# Side chains at the interface of a flavodoxin minibinder

The target is flavodoxin from Pseudomonadota: MSTAIILGTARNGGNTHQLALRVAQHIAPAGSARLFDLADYDIDAYDYKHHNSDDDFLPLMDEIIGYDHIVLASPIYWYSPSSVMKVFLDRWSDLLTIEKEMGRRLRQKSGAVISTGANAELTPCFEDIFRLTYEYLGMSYKGMLYCACDEEIQLDLHHSAIDQFTRNFHADGTTGRVLLAADCV

The starting design is an 89-residue minibinder: MKIKKKITIFLPPKKKNSKKPKKSTAIAIEAPPSEDGSKYYPSKYLFDTNGDGKIDLIKDRSPEEYKDLITDEDIEEAKKLYQEALKKR

Here is the predicted structure of the unmutated complex.
Amino acid sequence: MSTAIILGTARNGGNTHQLALRVAQHIAPAGSARLFDLADYDIDAYDYKHHNSDDDFLPLMDEIIGYDHIVLASPIYWYSPSSVMKVFLDRWSDLLTIEKEMGRRLRQKSGAVISTGANAELTPCFEDIFRLTYEYLGMSYKGMLYCACDEEIQLDLHHSAIDQFTRNFHADGTTGRVLLAADCV
Amino acid sequence: MKIKKKITIFLPPKKKNSKKPKKSTAIAIEAPPSEDGSKYYPSKYLFDTNGDGKIDLIKDRSPEEYKDLITDEDIEEAKKLYQEALKKR
Repeated sequence: MSTAIILGTARNGGNTHQLALRVAQHIAPAGSARLFDLADYDIDAYDYKHHNSDDDFLPLMDEIIGYDHIVLASPIYWYSPSSVMKVFLDRWSDLLTIEKEMGRRLRQKSGAVISTGANAELTPCFEDIFRLTYEYLGMSYKGMLYCACDEEIQLDLHHSAIDQFTRNFHADGTTGRVLLAADCV
Repeated sequence: MKIKKKITIFLPPKKKNSKKPKKSTAIAIEAPPSEDGSKYYPSKYLFDTNGDGKIDLIKDRSPEEYKDLITDEDIEEAKKLYQEALKKR
């Protein structure tokens, strides 16, 4: 089993990026999760005439479609995904039209969300954007990891939530297993 | 007493477009906080924010009582491993 974490953020090294790295490190077995950053891909806005079908969207999707679990990671900007994440989500319409076979491979995969923001309490709209999109494509929704932070994220304050979230993605009966630094002496 | 640290290098896939600067390179350095292998992970995250092969941002996510556990030597080893990984691409 394997997990693709797809990061869409306006900046490198921010809170959501760090949270996604911590999650990726702690999914067992080691190396079963891979992080993809949308900023590294040239993905243009959705086009009804598909004039952008040769951009990086389909190569990226071809790479991530081989994973069992898809995790979208975005900060909350104005109750919504980041602009780069929203462009990516809009392009999922290609999987219903010109790439239907790839779109059908999403069925029965799991989908989940990682996010950060300043507010302790959330309206449901941010999570609902992702959950409804996943479910429309036939995917199993596994939930959202949200870490509230007003400044620099304090990952250790979120240890239990991170641990609980990663248990959804452990491979081959490793549920509840913590990835240890095996050579501590 | 010696604590072994785990260094993980996250590289982007080989670039197929030339329009955008790379933003996704990261290195995580992690140590356990206790001998029982507990869930606390002193950590530093190193980023190459402009893709030039040099780390230019470090974020320390270690709990206060373990802030010195990941040393400058660990950081230099991680930078060396990053350079080696870039050469192999």

All structures and binding effects described here are computed predictions, not measurements.

## The loops and strands facing the target's Gln18, Glu152 and His159

How is A26S/K39Q expected to bind relative to the starting design?

Result: Likely about as well, so the starting design stays. Binder Ser26 rests against target Leu21, as alanine did. Binder Gln39 keeps the backbone hydrogen bond to target His159 but loses lysine's packing there. It also removes a positive charge near target Arg167, and these effects may offset each other.

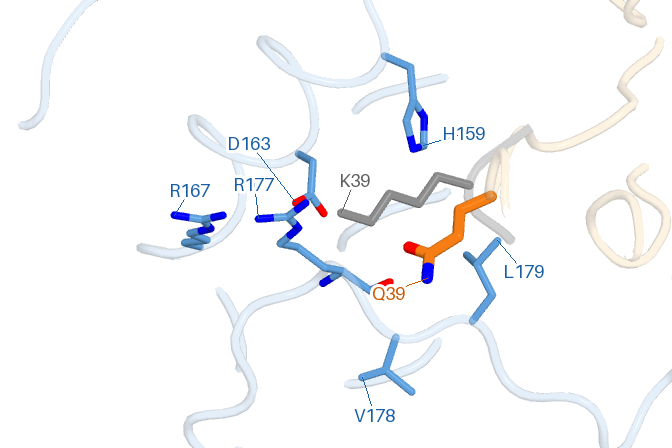
K39Q near target His159 and Arg167, with the old side chain gray, the new one orange and target residues blue. In every panel, a dashed line is a polar contact in that particular model; the text goes by what most predictions agree on, which may be fewer bonds.

Can you tell whether N17A/K59H loses or gains affinity?

Result: It loses a great deal of predicted affinity and is dropped. Binder Asn17 only grazed target Asp56, whereas binder Lys59 lay against target Gln18 and formed a salt bridge with target Glu152. A shorter, mostly neutral histidine would probably lose that bridge, but the variant cannot be placed reliably, so the cause is uncertain.

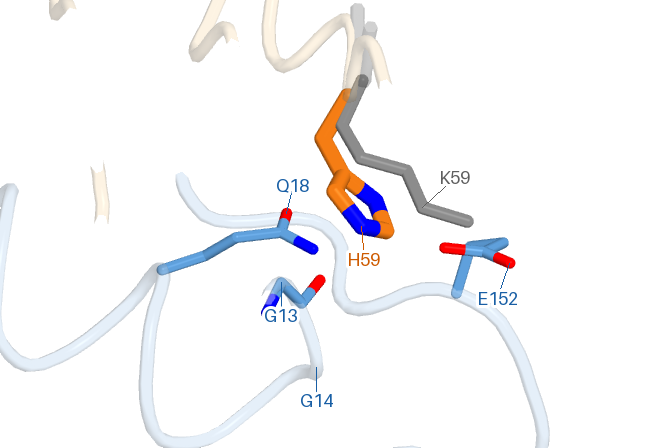
K59H, overlaid on the earlier pose, near target Gln18 and Glu152.

If K4Y/R61Y were the only difference from the starting design, would binding remain the same?

Result: No, it is predicted to fall sharply, and the pair is discarded. Binder Lys4 had no lasting contact, but binder Arg61 paired with target Glu152 and hydrogen-bonded to the target's Gln18 and Ile153 backbone. A rigid tyrosine ring may suit this polar site poorly, though there is no trustworthy pose to confirm it.

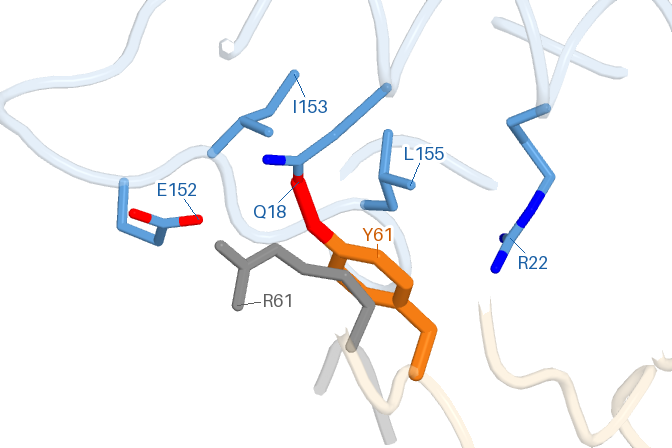
R61Y near target Gln18, Glu152, Ile153 and Leu155.

## The strands over the target's Leu21 and Gln25

Would Y45F be a gain or a loss for binding?

Result: A predicted gain, making this the best design so far. Without its hydroxyl, binder residue 45 gives up hydrogen bonds to target Arg22 and Gln25, while the ring stays on target Leu21 and Leu155 and now meets target Gln18. Binder Lys6 and Thr8 take up hydrogen bonding with target Gln25. Burying a hydroxyl means stripping away water, and perhaps this one did not repay the cost.

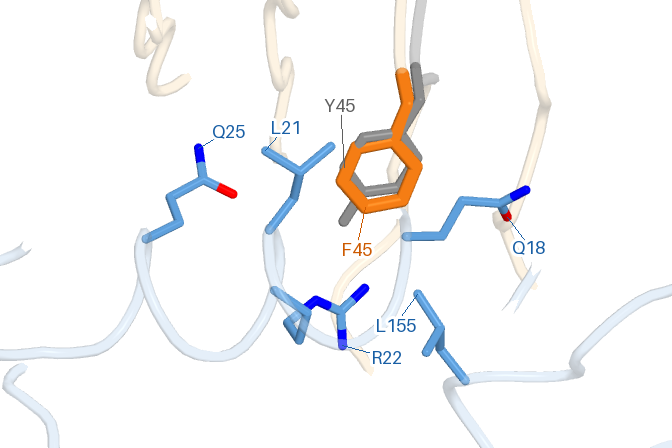
Y45F among target Gln18, Leu21, Arg22, Gln25 and Leu155.

Does F10V sacrifice binding strength or add to it?

Result: Modelled strength is sacrificed, so binder Phe10 stays. In the starting design its ring spans target Leu21, Ala24 and Gln25. Valine touches only target Leu35, and the binder shifts, suggesting that a short, branched side chain cannot cover this stretch of helix.

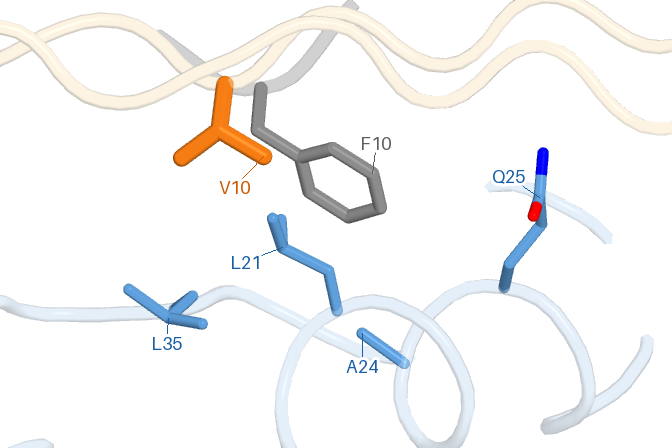
F10V beside target Leu21, Ala24, Gln25 and Leu35.

Does A28H gain or lose affinity compared with the best design so far, and why?

Result: It loses predicted affinity and is set aside. Binder Ala28 hydrogen-bonded to target Gln25 through its backbone. Histidine also bonds to that glutamine, and presses against both it and target Arg22. The added contacts do not explain the loss, although the ring may crowd the site.

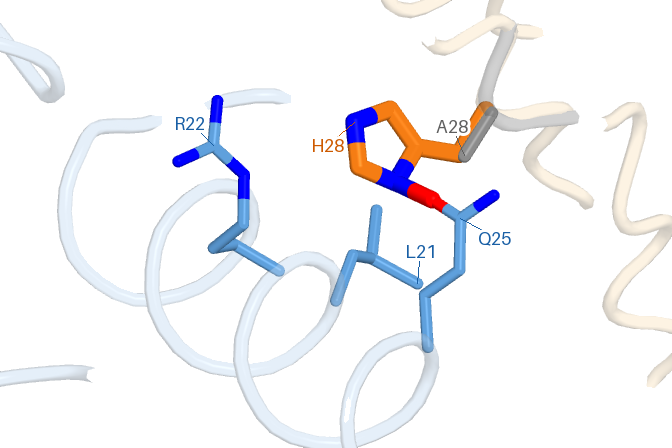
A28H beside target Leu21, Arg22 and Gln25.

## The loops beside the target's Leu155 and Asp40

What is the expected outcome of K22P/R61Q?

Result: Binding likely improves, and both substitutions join Y45F. Binder Gln61 gives up arginine's salt bridge with target Glu152, keeps the hydrogen bonds to the target's Gln18 and Ile153 backbone, and also bonds to the backbone of target Leu155. An amide can both donate and accept, which may suit exposed backbone. Binder Pro22 touches target Asp40 less than lysine did but could stiffen its loop, so either change may be responsible.

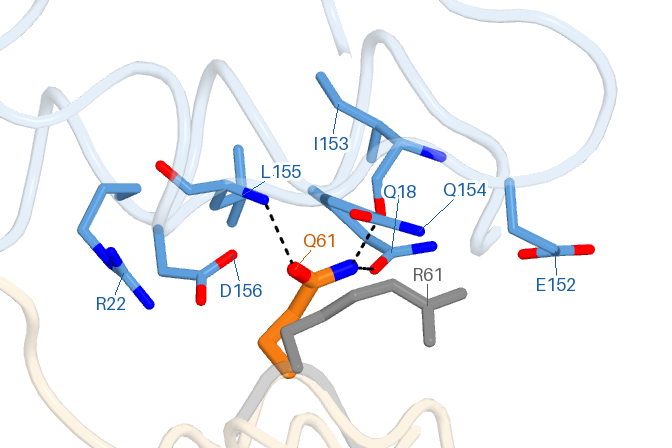
R61Q near target Gln18, Glu152, Ile153 and Leu155.

Would you say P12G/A26S loses or gains affinity?

Result: It gains computed affinity, and both substitutions are carried forward. Binder residue 12 remains at the fringe of target Asp40, and binder residue 26 still lies on target Leu21. The pose moves, restoring bonds from binder Lys6 and Thr8 to target Gln25 that the previous step lost. Glycine's flexibility may allow this, since A26S brought no gain alongside K39Q, but neither substitution is tested alone.

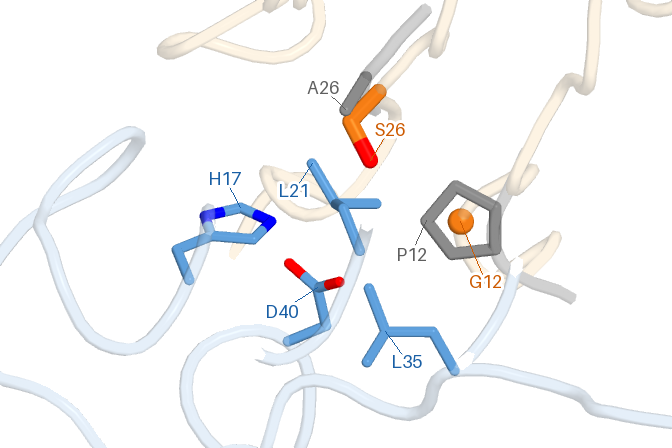
A26S and P12G with target His17, Leu21, Leu35 and Asp40.

## The binder's first two strands and the loop between them

With K6N as the only change, would binding stay the same?

Result: Yes, it is predicted to stay about the same, so binder Lys6 remains. Lysine lay against target Gln25 and hydrogen-bonded to its backbone, while asparagine bonds to that residue through its own backbone. The long, charged side chain appears dispensable.

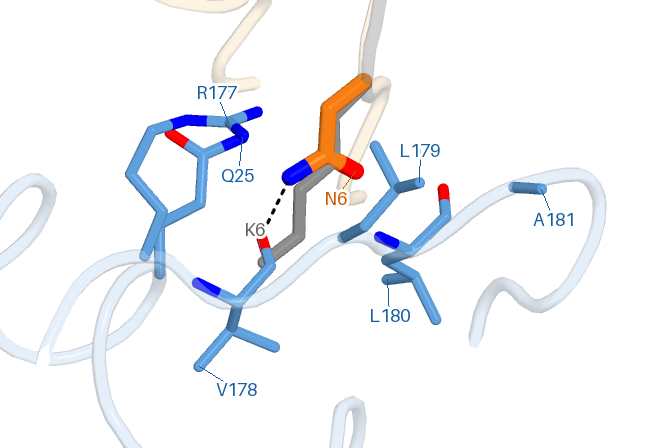
K6N with target Gln25 and the target stretch from Arg177 to Ala181.

Is F10Y/K19H a gain or a loss for binding?

Result: Neither, by prediction, and the pair is not adopted. Binder Tyr10 covers target Leu21, Ala24 and Leu35 as phenylalanine did, despite a shift in pose, and binder residue 19 makes no persistent contact in either form. Set beside F10V, this suggests that the ring matters more than whether it carries a hydroxyl.

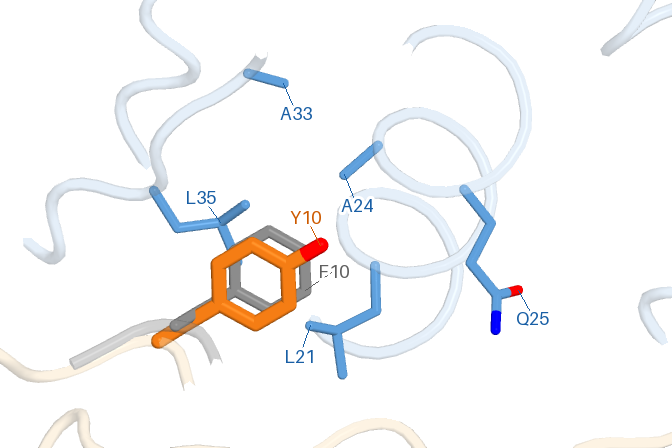
F10Y beside target Leu21, Ala24 and Leu35.

Does K20R/K23Y cost binding strength, preserve it or improve it?

Result: It costs predicted strength, so both lysines stay. Binder Arg20 brushes target Ala39, Tyr41 and Asp42, where lysine had no stable contact. Binder residue 23 bonds to target Asp40 through its backbone either way, so the ring adds no evident grip. These small local changes leave the loss unexplained.

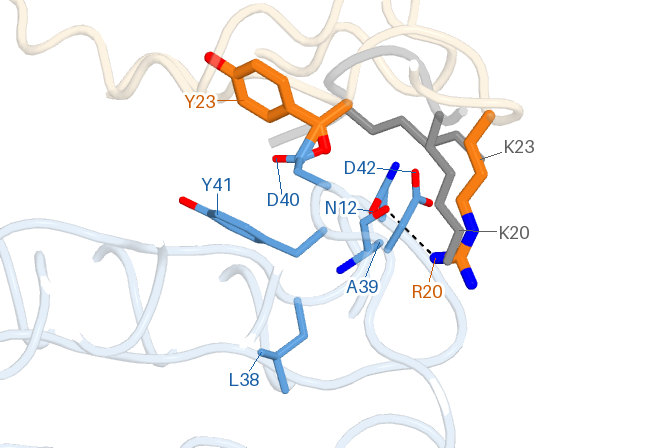
K23Y and K20R near target Asn12, Asp40, Tyr41 and Asp42.

Which way does affinity move with A28L/E30L, and why?

Result: Modelled affinity falls, and the pair is rejected. Binder Glu30 formed a salt bridge with target Arg22 and a hydrogen bond with target His26, while the backbone of binder Ala28 bonded to target Gln25. The binder now shifts, and neither leucine stays in touch with the target. Lost charge pairing, extra bulk at binder position 28, or both could be the cause.

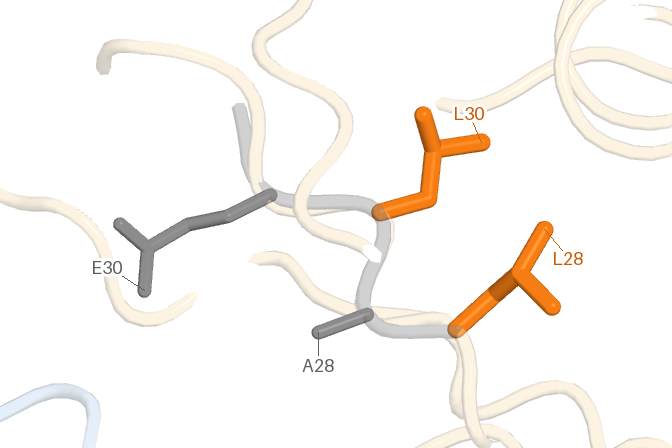
E30L and A28L, with the old binder overlaid on the new pose and no target residue close enough to draw.

## The outer loops and the binder's third and fourth strands

How should we expect T25N/S34E to compare with the best design so far?

Result: It likely binds better, and both substitutions are kept. Neither position holds a steady contact with the target before or after. Elsewhere, binder Lys15 and Lys20 gain salt bridges with target Asp42, while binder Ser26 leaves target Leu21. The benefit may be indirect, through loop shape, and cannot be assigned to either substitution.

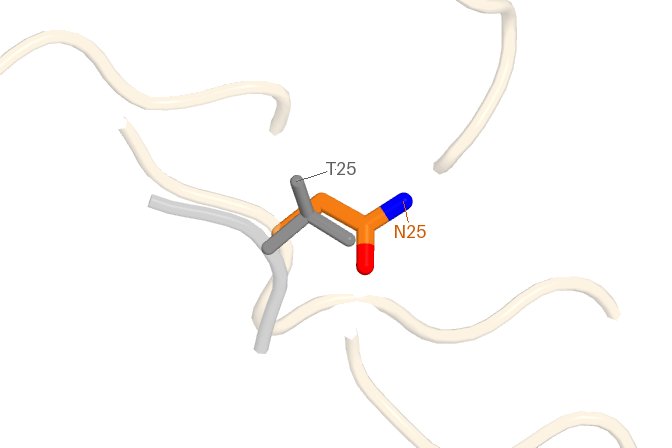
T25N, with no target residue near enough to be shown.

Can you judge whether K39L/Y41P loses or gains affinity?

Result: It loses predicted affinity and is not kept. Binder Leu39 meets target His159 as lysine did. Binder Tyr41, however, lay against target His26 and His159 and made backbone hydrogen bonds to target Arg22 and Asp156. In the shifted pose, proline only skims target Arg22 and His26. Lacking both an aromatic ring and a backbone NH, it is the likelier cause.

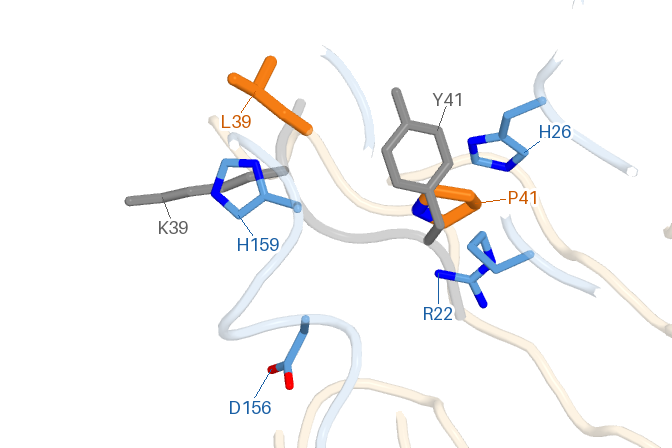
Y41P and K39L with target Arg22, His26, Asp156 and His159.

If only F10Y/K59R were introduced, would binding be unchanged?

Result: No, it is expected to decrease, so neither is adopted. Binder Tyr10 keeps phenylalanine's contacts with target Leu21 and Ala24. Binder Arg59 keeps the salt bridge to target Glu152 and adds a hydrogen bond to the backbone of target Gly13, while remaining near the positive target Arg11. Binder Lys6 and Thr8 lose their bonds to target Gln25, but that also happened in the favorable K22P/R61Q step, so the contacts give no clear reason.

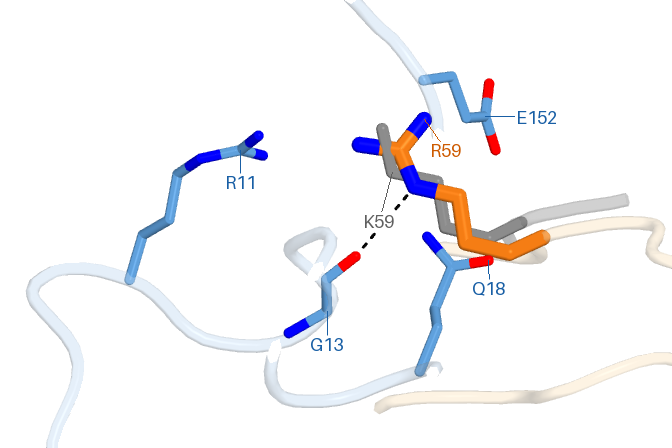
K59R among target Arg11, Gly13, Gln18 and Glu152.

Would P22N bring a gain or a loss?

Result: A computed loss, so binder Pro22 stays. Asparagine makes fuller contact with target Asp40 than proline does, as the original lysine also did. Proline's value may therefore lie in restraining the loop rather than in touching the target.

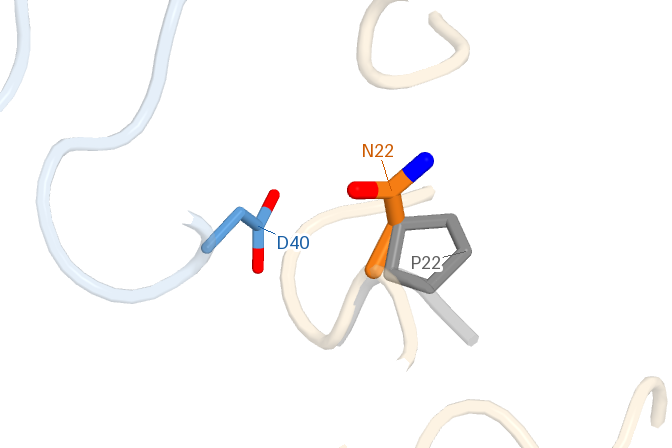
P22N beside target Asp40.

Does F45W/L57T give up binding strength or build on it?

Result: It gives up a large amount of predicted strength and is discarded. Binder Phe45 sat among target Gln18, Leu21 and Leu155, whereas tryptophan lies on target Leu21, Arg22 and Gln25, perhaps because it is too large for the original niche. Binder Thr57 also loses leucine's faint contact with target Asn12 and Gly13, and may share the blame.

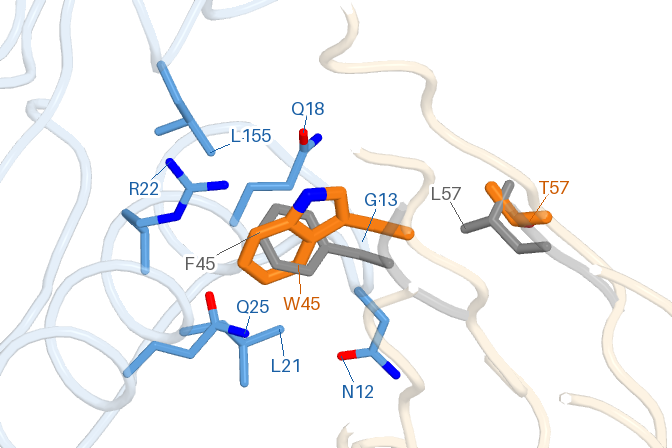
F45W and L57T with target Asn12, Gly13, Gln18, Leu21, Arg22, Gln25 and Leu155.

## The whole interface

The best design overall carries P12G/K22P/T25N/A26S/S34E/Y45F/R61Q and is predicted to bind far better than the start, with a confidently modelled interface.

Its sequence is: MKIKKKITIFLGPKKKNSKKPPKSNSIAIEAPPEEDGSKYYPSKFLFDTNGDGKIDLIKDQSPEEYKDLITDEDIEEAKKLYQEALKKR

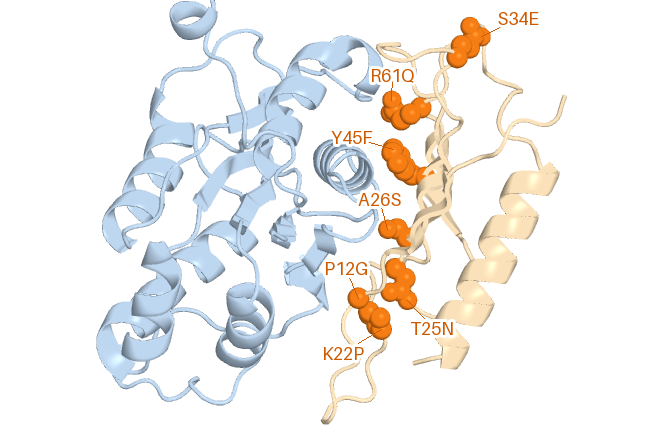
The final complex, with the target pale blue, the binder pale orange and side chains that differ from the start as orange spheres.

What does this target want from a binder? The predictions favor aromatic rings around target Leu21, supplied by binder Phe10, Phe45 and the unvaried Phe47. Phenylalanine does best of the residues tried at binder position 45, and does better than valine at position 10.

Around that patch they favor polar partners: binder Gln61 for the target's Gln18 and the backbone of its Ile153 and Leu155, binder Lys59 for target Glu152, and binder Glu30 for target Arg22. They also favor keeping binder Tyr41 against target His26 and His159, a small residue at binder position 28, and a lysine-rich binder loop containing Gly12 and Pro22 beside target Asp40 and Asp42.

The predictions argue against Val10, His28 and Asn22 in the binder, each tested alone. Paired substitutions also cast doubt on Leu30, Pro41, Trp45, Tyr61, and histidine or arginine at binder position 59. Extra contacts are not enough in themselves, since several variants add them and are still predicted to bind less well.